Scientist: The target is a glutaredoxin from Desulfomonile tiedjei: MTDAAHHEEELNDSPDAVLVEVICERYHCVMYDYAITTVEFVAEDFEKAVRVRPVVRRGNRENAERFFELCKRNGRHLSVPTILIDGKVVFTDVPGPEELRKAIEQALDARKSVADLG

The starting binder is a nanobody: QVQLVETGGGLVQPGGSLRLSCAASGFTFSGNMMGWARQVPGKGLEWVSYIFFNGRTYYQDSVKGRFTISRDNAKSTVYLQMNSLKPEDTAVYYCATIRPGYGSGGITFSWGQGTQVTVSS

Predicted structure:
Amino acid sequence: MTDAAHHEEELNDSPDAVLVEVICERYHCVMYDYAITTVEFVAEDFEKAVRVRPVVRRGNRENAERFFELCKRNGRHLSVPTILIDGKVVFTDVPGPEELRKAIEQALDARKSVADLG
Amino acid sequence: QVQLVETGGGLVQPGGSLRLSCAASGFTFSGNMMGWARQVPGKGLEWVSYIFFNGRTYYQDSVKGRFTISRDNAKSTVYLQMNSLKPEDTAVYYCATIRPGYGSGGITFSWGQGTQVTVSS
Repeated sequence: MTDAAHHEEELNDSPDAVLVEVICERYHCVMYDYAITTVEFVAEDFEKAVRVRPVVRRGNRENAERFFELCKRNGRHLSVPTILIDGKVVFTDVPGPEELRKAIEQALDARKSVADLG
Repeated sequence: QVQLVETGGGLVQPGGSLRLSCAASGFTFSGNMMGWARQVPGKGLEWVSYIFFNGRTYYQDSVKGRFTISRDNAKSTVYLQMNSLKPEDTAVYYCATIRPGYGSGGITFSWGQGTQVTVSS
């Protein structure tokens, strides 16, 4: 894992924490609030082992371009909200809390296996 | 199936107060995000407030400090306390439950039939 890099957007690349990103169109709408609140609620059970980061496209060229590239890599137009875990698309809607918890647990297990090798 | 029944609307003078209630049935109330939206005559539907099952709340800017959303999971009821009412708060108020999309994209809504709130001298 690379050390955390400081950017204007405060991106944190901790090797010990699973990063859950929520890609949304804009702030201050029920879609964003529901998605981020659901993810934060589940993430609380993992304390510092999981970090949550919103990725809002409106008014942010870098975020919009990143989403376009994700659509290309996935071979289709992804809907928003899109939920990434450690940079990979895992959900293209807002899942129920149990489905999200299982996906986070799988990512934590995968990180633990990589750490044991390294 | 999902039923949401709003009560508590009515006519009130500017500066007055009303408390809306929404009785819910047909789903697991304690696990759902609940909200209030309003339809101002001649305009579109707008969100007023919503409350998540862990108690986290959201308010549109025009009602912050005047309206308070709350829920009573034992009674499967969500409330909207509306204080310092203004004529521009006149609308039909709808209760909603907000649920996961489960492959349909985004999220899913169910709505009540609405209750009229009129703020007039």

Numbering runs sequentially along each chain, without an antibody scheme. Where do they meet?

Colleague: On a helical stretch of the target from V30 to F41, and the nearby segment from D93 to P97. The binder's CDR2 lies against the helical stretch, joined by M33 of CDR1 and W47 of the framework, while CDR3 reaches both regions. Every structure and outcome here is computed, and none is measured.

Scientist: Take Y50L. The binder's Y50, in CDR2, rests against the target's V30 and D33 and hydrogen-bonds to D33. Is the variant worth synthesizing for tighter binding?

Colleague: No, it is predicted to bind worse, and it has no reliable pose. Leucine lacks both the ring and the hydroxyl, so either loss could matter.

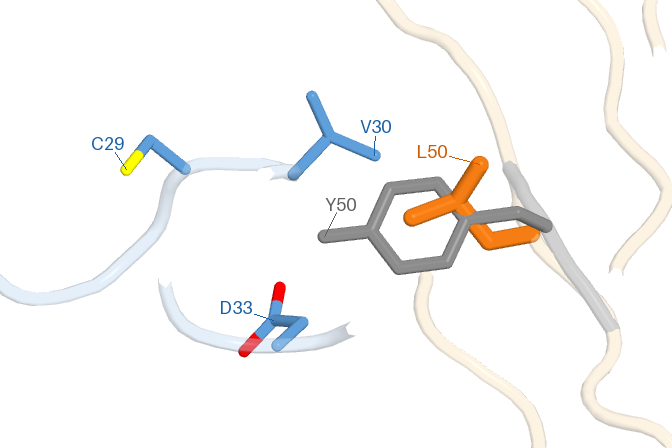
Y50L laid onto the earlier pose near target C29, V30 and D33, with the old side chain gray, the new one orange and target residues blue. Here and below, any dashes link polar atoms that lie close in one sampled model; a bond that most other predictions lack is treated as absent in the text.

Scientist: Y50F keeps the ring that meets V30 and D33. Does it improve affinity?

Colleague: No, predicted affinity drops, and the pose is again uncertain. Only the hydroxyl is removed, which suggests that its hydrogen bond to D33 helps anchor the binder.

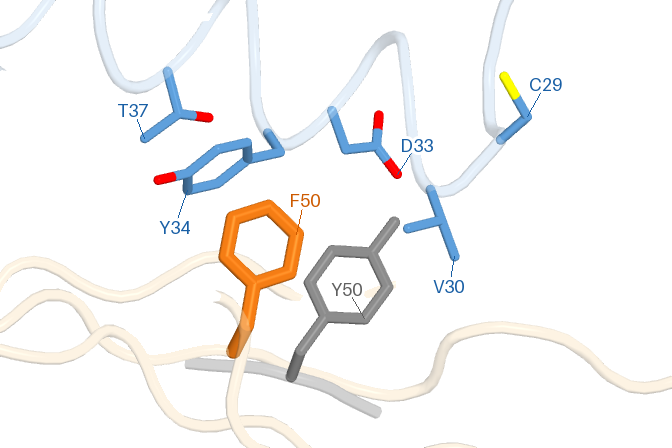
Y50F with target V30, D33, Y34 and T37.

Scientist: Consider M33N, F53I, Y58N and P100I together. The original residues touch the target's Y34, F41, D33 (lightly) and P95, respectively. Which binds more tightly, this variant or the incumbent, our best so far?

Colleague: The incumbent, still the starting design, is predicted to. The variant's placement is unresolved. Several nonpolar contacts change at once, so no single mutation can be blamed.

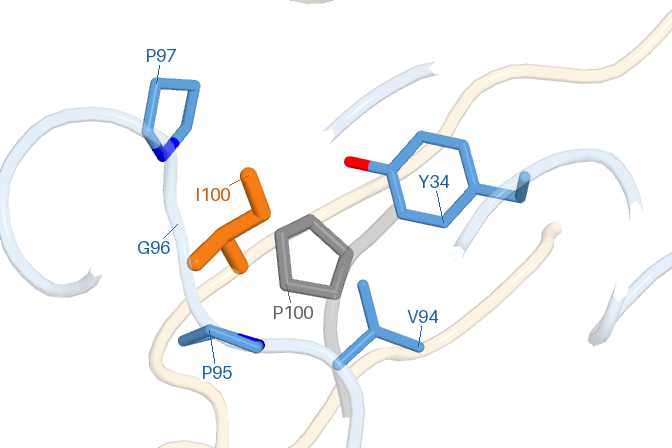
P100I beside target Y34 and V94 through P97.

Scientist: Which way do G31N, Y58F and I107L shift affinity? The binder's G31, in CDR1, has no lasting contact, Y58 grazes D33, and I107 in CDR3 lies against the target's M31, Y34 and V94.

Colleague: Upward, by prediction, so this becomes the incumbent. L107 keeps those partners and adds V30, F58 settles against D33, and N31 stays out of contact. The binder's Y50 also gains a hydrogen bond to the V30 backbone, and its Y102 meets E99. Leucine may fit that hydrophobic patch better, but the credit belongs to the set.

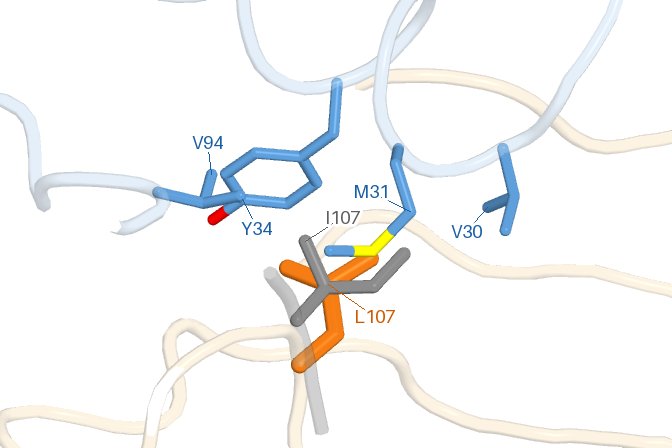
I107L among target V30, M31, Y34 and V94.

Scientist: Are Y50F, F52L and F58V together an improvement? Y50 bonds to D33 and the V30 backbone, F52 in CDR2 covers Y34 and T37, and F58 leans on D33.

Colleague: No, a large predicted step backward, with no trustworthy pose. Y50F already hurts alone, and replacing two rings with smaller side chains may leave gaps along the helix.

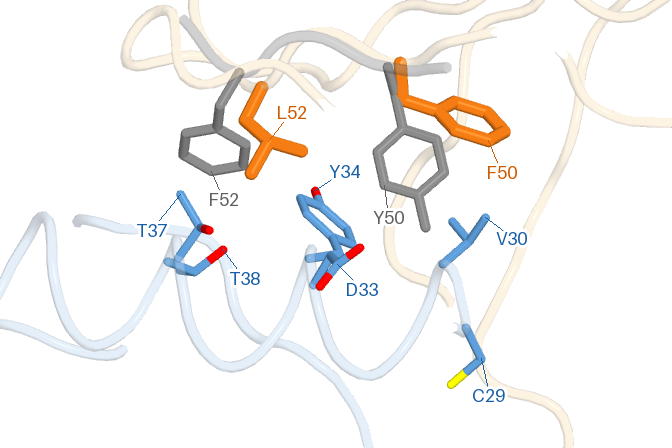
F52L and Y50F facing target V30, D33, Y34, T37 and T38.

Scientist: Is a variant with Y50V, N54L, R99L and G103E worth making? Y50 holds V30 and D33, the binder's N54 touches F41, and in CDR3, R99 and G103 just brush Y34 and D93.

Colleague: No, it is expected to bind far worse, and its position is uncertain. Valine cannot supply the tyrosine's hydrogen bonds, and a glutamate near the target's D93 could be repelled, though neither effect is isolated.

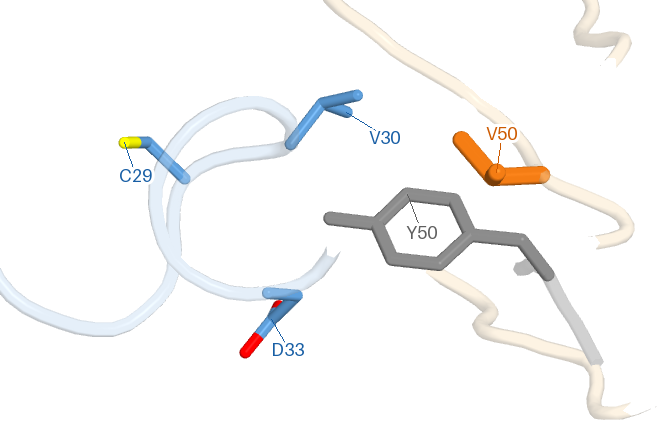
Y50V near target C29, V30 and D33.

Scientist: Do F52H, F53H, R56Y and F58I improve affinity? F52 contacts Y34 and T37, F53 contacts F41 and P97, and F58 contacts D33. R56 hydrogen-bonds to T37 and forms a salt bridge with E40.

Colleague: No, predicted affinity drops sharply, and no dependable pose emerges. Tyrosine cannot replace the salt bridge, and the histidines bring polarity to a largely nonpolar surface. Both could contribute.

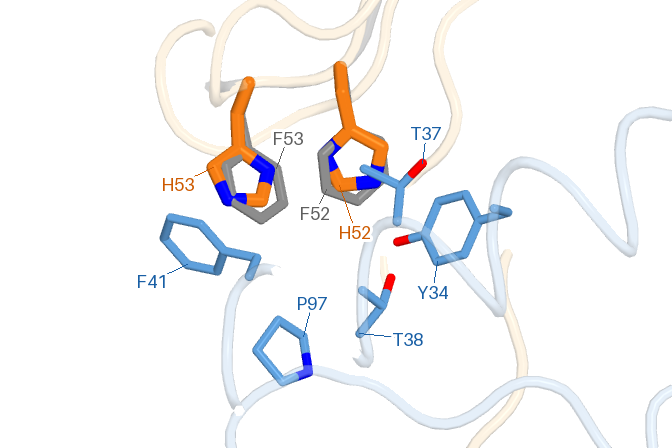
F52H and F53H laid onto the earlier pose beside target Y34, T37, T38, F41 and P97.

Scientist: Compare R99G alone with the incumbent. The arginine only skims the target's Y34.

Colleague: The incumbent is predicted to bind more tightly. G99 still skims Y34, but contacts shift around it. The binder's G101 and Y102 gain backbone hydrogen bonds with V94 and D93, and F53 reaches T38. Meanwhile Y50 loses its bond to the V30 backbone, F58 loses its packing on D33, and P100 leaves Y34. Glycine may let CDR3 rearrange, with the losses outweighing the gains in this setting.

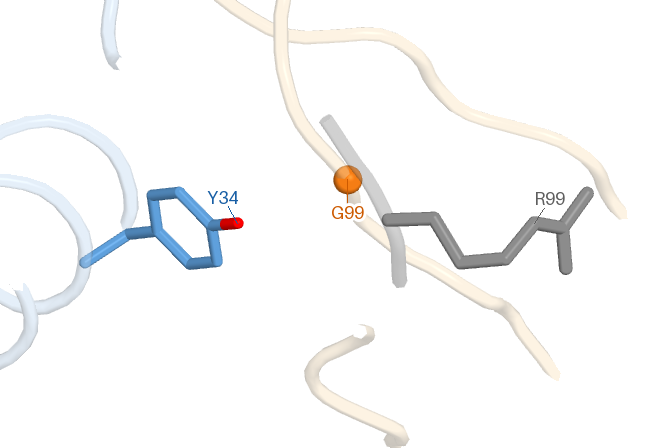
R99G beside target Y34.

Scientist: Predict the direction for Y50H, F53Y, F58P and G105R. Y50 bonds to V30 and D33, F53 meets F41 and P97, F58 meets D33, and G105 in CDR3 grazes D93.

Colleague: Steeply downward, with no credible modelled pose. Histidine probably cannot reach as far as the tyrosine hydroxyl, and proline may distort the strand at position 58. The other mutations cannot be judged separately.

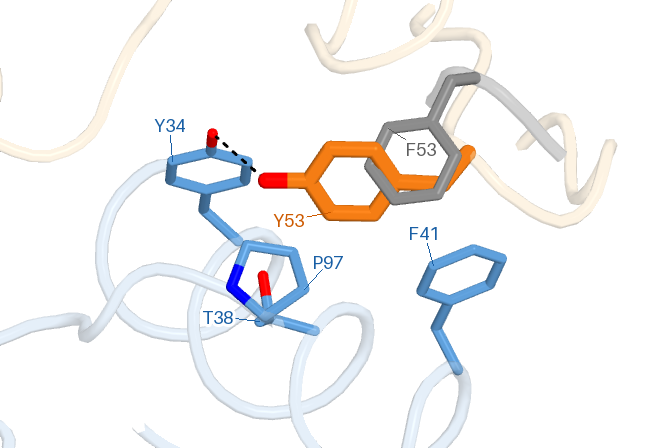
F53Y with target Y34, T38, F41 and P97.

Scientist: Would Y50R, F58N, I98F and P100Q improve on the incumbent? Y50 and F58 share D33, with Y50 also on V30. In CDR3, I98 touches Y34, and P100 touches Y34, P95 and G96.

Colleague: No, the prediction is much worse, and the pose is unsettled. Arginine could in principle pair with D33, but it lacks tyrosine's rigid ring. Polar residues at 58 and 100 may also weaken the packing.

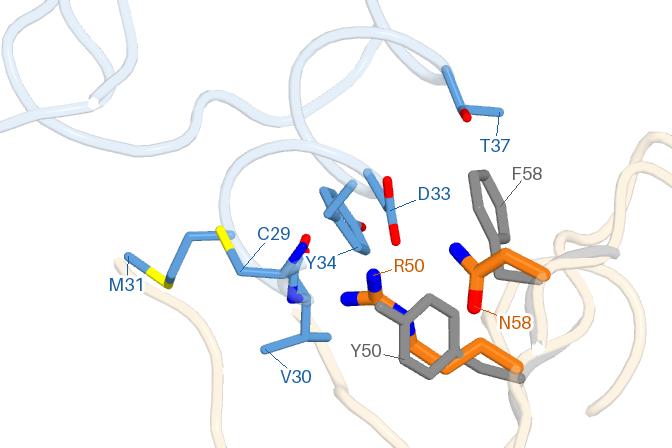
Y50R and F58N laid onto the earlier pose near target V30, M31, D33, Y34 and T37.

Scientist: Is F53P with P100I, T108P and F109T worth synthesizing? F53 sits on F41 and P97, and P100 on Y34, P95 and G96. The binder's T108 and F109, late in CDR3, have no persistent contact.

Colleague: No, predicted binding is weaker, without a firm pose. Adding two prolines and removing another could reshape both loops, although the cause remains open.

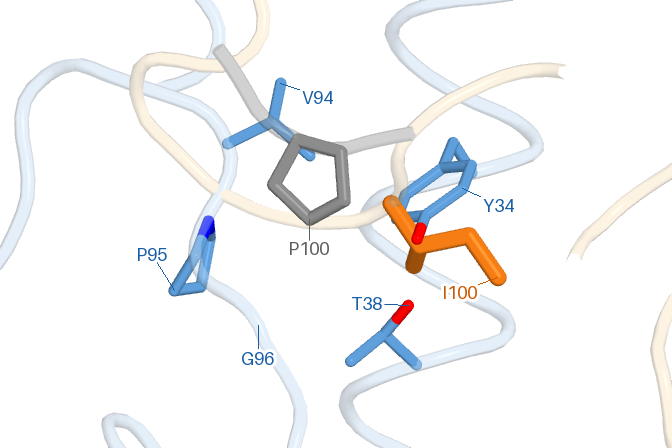
P100I laid onto the earlier pose beside target Y34, T38, V94, P95 and G96.

Scientist: Does affinity improve with F52Y, I98F, G105H and L107F? F52 lies on Y34 and T37, I98 on Y34, and G105 faintly on D93. L107 nestles among the target's V30, M31, Y34 and V94.

Colleague: No, computed affinity falls a long way, and the variant cannot be placed reliably. Three new rings in CDR3 may crowd the interface. This says little about any one mutation.

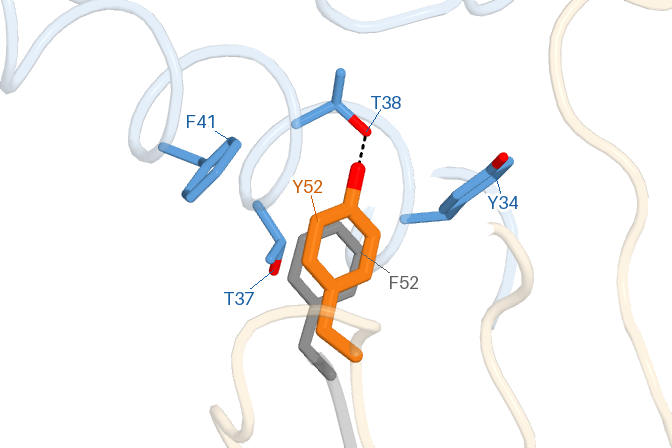
F52Y facing target Y34, T37, T38 and F41.

Scientist: Compare the incumbent with Y50F, F52H and F58Y, which restores the starting residue at 58. These positions contact V30 and D33, Y34 and T37, and D33, respectively.

Colleague: The incumbent is predicted to be far tighter, and the variant's pose is doubtful. A hydroxyl back at 58 apparently cannot make up for losing the one at 50 while also changing F52.

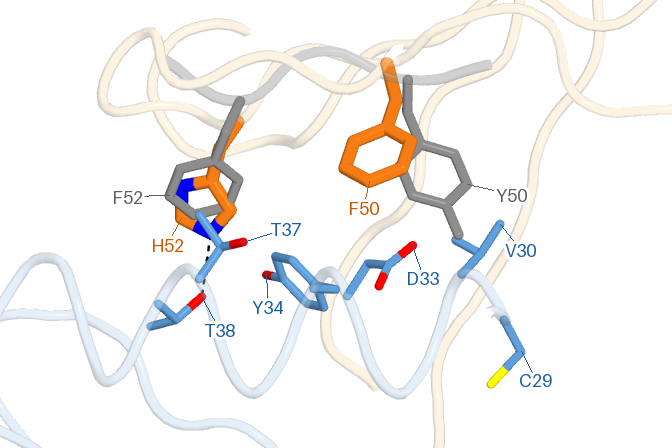
F52H and Y50F with target V30, D33, Y34, T37 and T38.

Scientist: Which way does T108S move affinity? The threonine makes no regular contact with the target.

Colleague: Neither way; predicted affinity is about the same, so the incumbent stays. Serine makes no regular contact either. The binder's P100 loses P95 and G96, and its Y102 loses E99, at no evident cost. The threonine's methyl group seems dispensable.

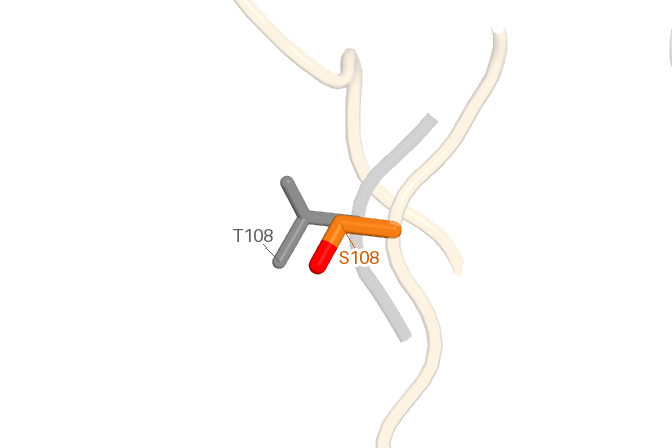
T108S, with no target residue close enough to be drawn.

Scientist: Are Y50R, R99N and G105R an improvement? Y50 bonds to V30 and D33, while R99 and G105 lightly touch Y34 and D93.

Colleague: No, a big predicted step backward, with no convincing pose. Placing arginines near the target's aspartates is evidently not enough here, and the missing Y50 is again a likely cause.

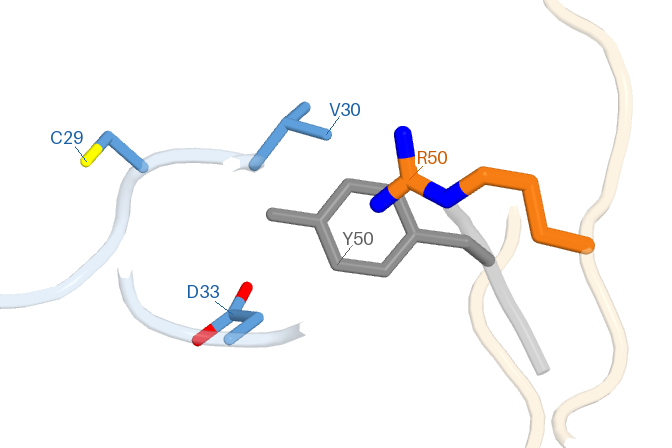
Y50R near target C29, V30 and D33.

Scientist: Is F52Y with G55D, R99G and T108S worth making? F52 covers Y34 and T37, R99 brushes Y34, and neither G55 in CDR2 nor T108 keeps a contact.

Colleague: Yes, it is predicted to bind better and becomes the incumbent. Y52 keeps Y34 and T37, adds T38 and F41, and hydrogen-bonds to T38. D55 and S108 stay clear, and G99 still brushes Y34. The backbones of the binder's G101 and G106 bond to the V94 backbone, and that of Y102 to D93, while P100 loses Y34 and Y102 loses E99.

Scientist: Can we say which mutation is responsible?

Colleague: Not with certainty. Alone, R99G is predicted to hurt and T108S to change little. The new hydroxyl at 52 is a plausible contributor, but F52Y is never isolated and also appears in a much poorer variant with a bulkier CDR3.

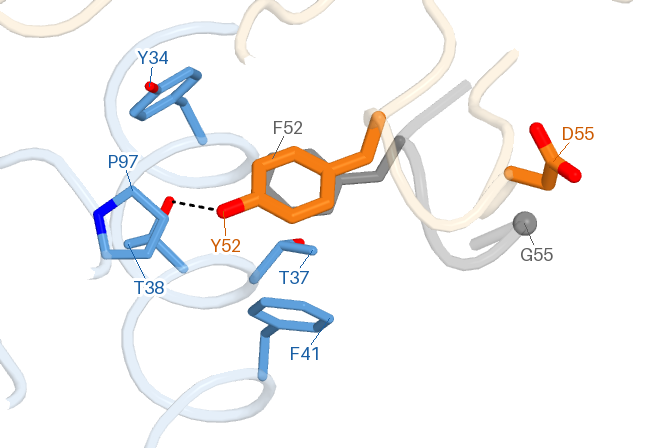
F52Y and G55D beside target Y34, T37, T38, F41 and P97.

Scientist: Does F53L improve affinity? The phenylalanine rests against the target's F41 and P97.

Colleague: Yes, predicted affinity improves, making this the incumbent. Yet L53 only grazes P97, and Y50 loses its bond to the V30 backbone, so the contacts do not explain the gain. Perhaps a smaller side chain suits a spot where Y52 now also reaches F41.

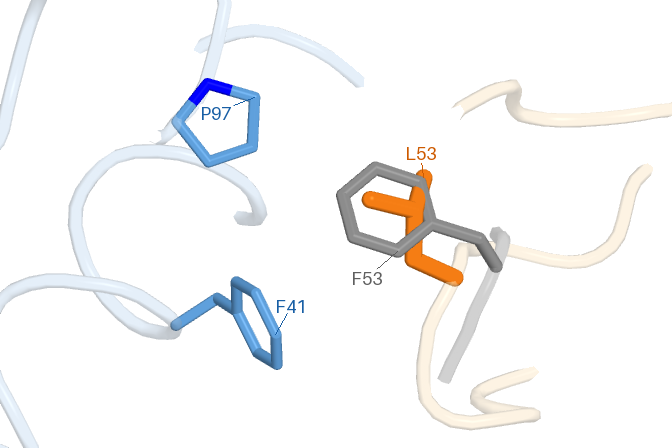
F53L beside target F41 and P97.

Scientist: Which design is best overall?

Colleague: That one, carrying G31N, F52Y, F53L, G55D, Y58F, R99G, I107L and T108S. It is predicted to bind far better than the start, though confidence in its interface is only moderate. Its sequence is: QVQLVETGGGLVQPGGSLRLSCAASGFTFSNNMMGWARQVPGKGLEWVSYIYLNDRTFYQDSVKGRFTISRDNAKSTVYLQMNSLKPEDTAVYYCATIGPGYGSGGLSFSWGQGTQVTVSS

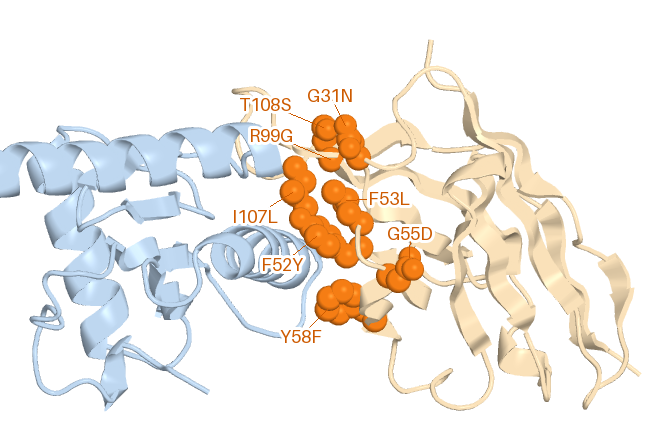
The whole final complex, with the target pale blue, the binder pale orange and side chains that differ from the start as orange spheres.

Scientist: So what does this target want from a binder?

Colleague: Most clearly, the predictions favor tyrosine at binder position 50, with its ring against V30 and its hydroxyl bonded to D33. Every variant replacing it fares worse. Along the same helix, they favor leucine over phenylalanine at 53 in the final setting. With less direct evidence, they favor tyrosine at 52 bonding to T38, arginine at 56 pairing with E40, and phenylalanine at 58 against D33.

The target's hydrophobic patch of V30, M31, Y34 and V94 appears to suit nonpolar side chains: the binder's M33, W47, I98, L107 and F109. The target's D93 and V94 are met by CDR3 backbone hydrogen bonds from G101, Y102, G103 and G106, with P100 against P95 and G96.

Beyond keeping Y50, the predictions argue against bulky or charged replacements for the CDR3 glycines, extra rings at 98 and 107, histidine at 52, and new prolines. Those warnings come from combined mutations, so each is tentative.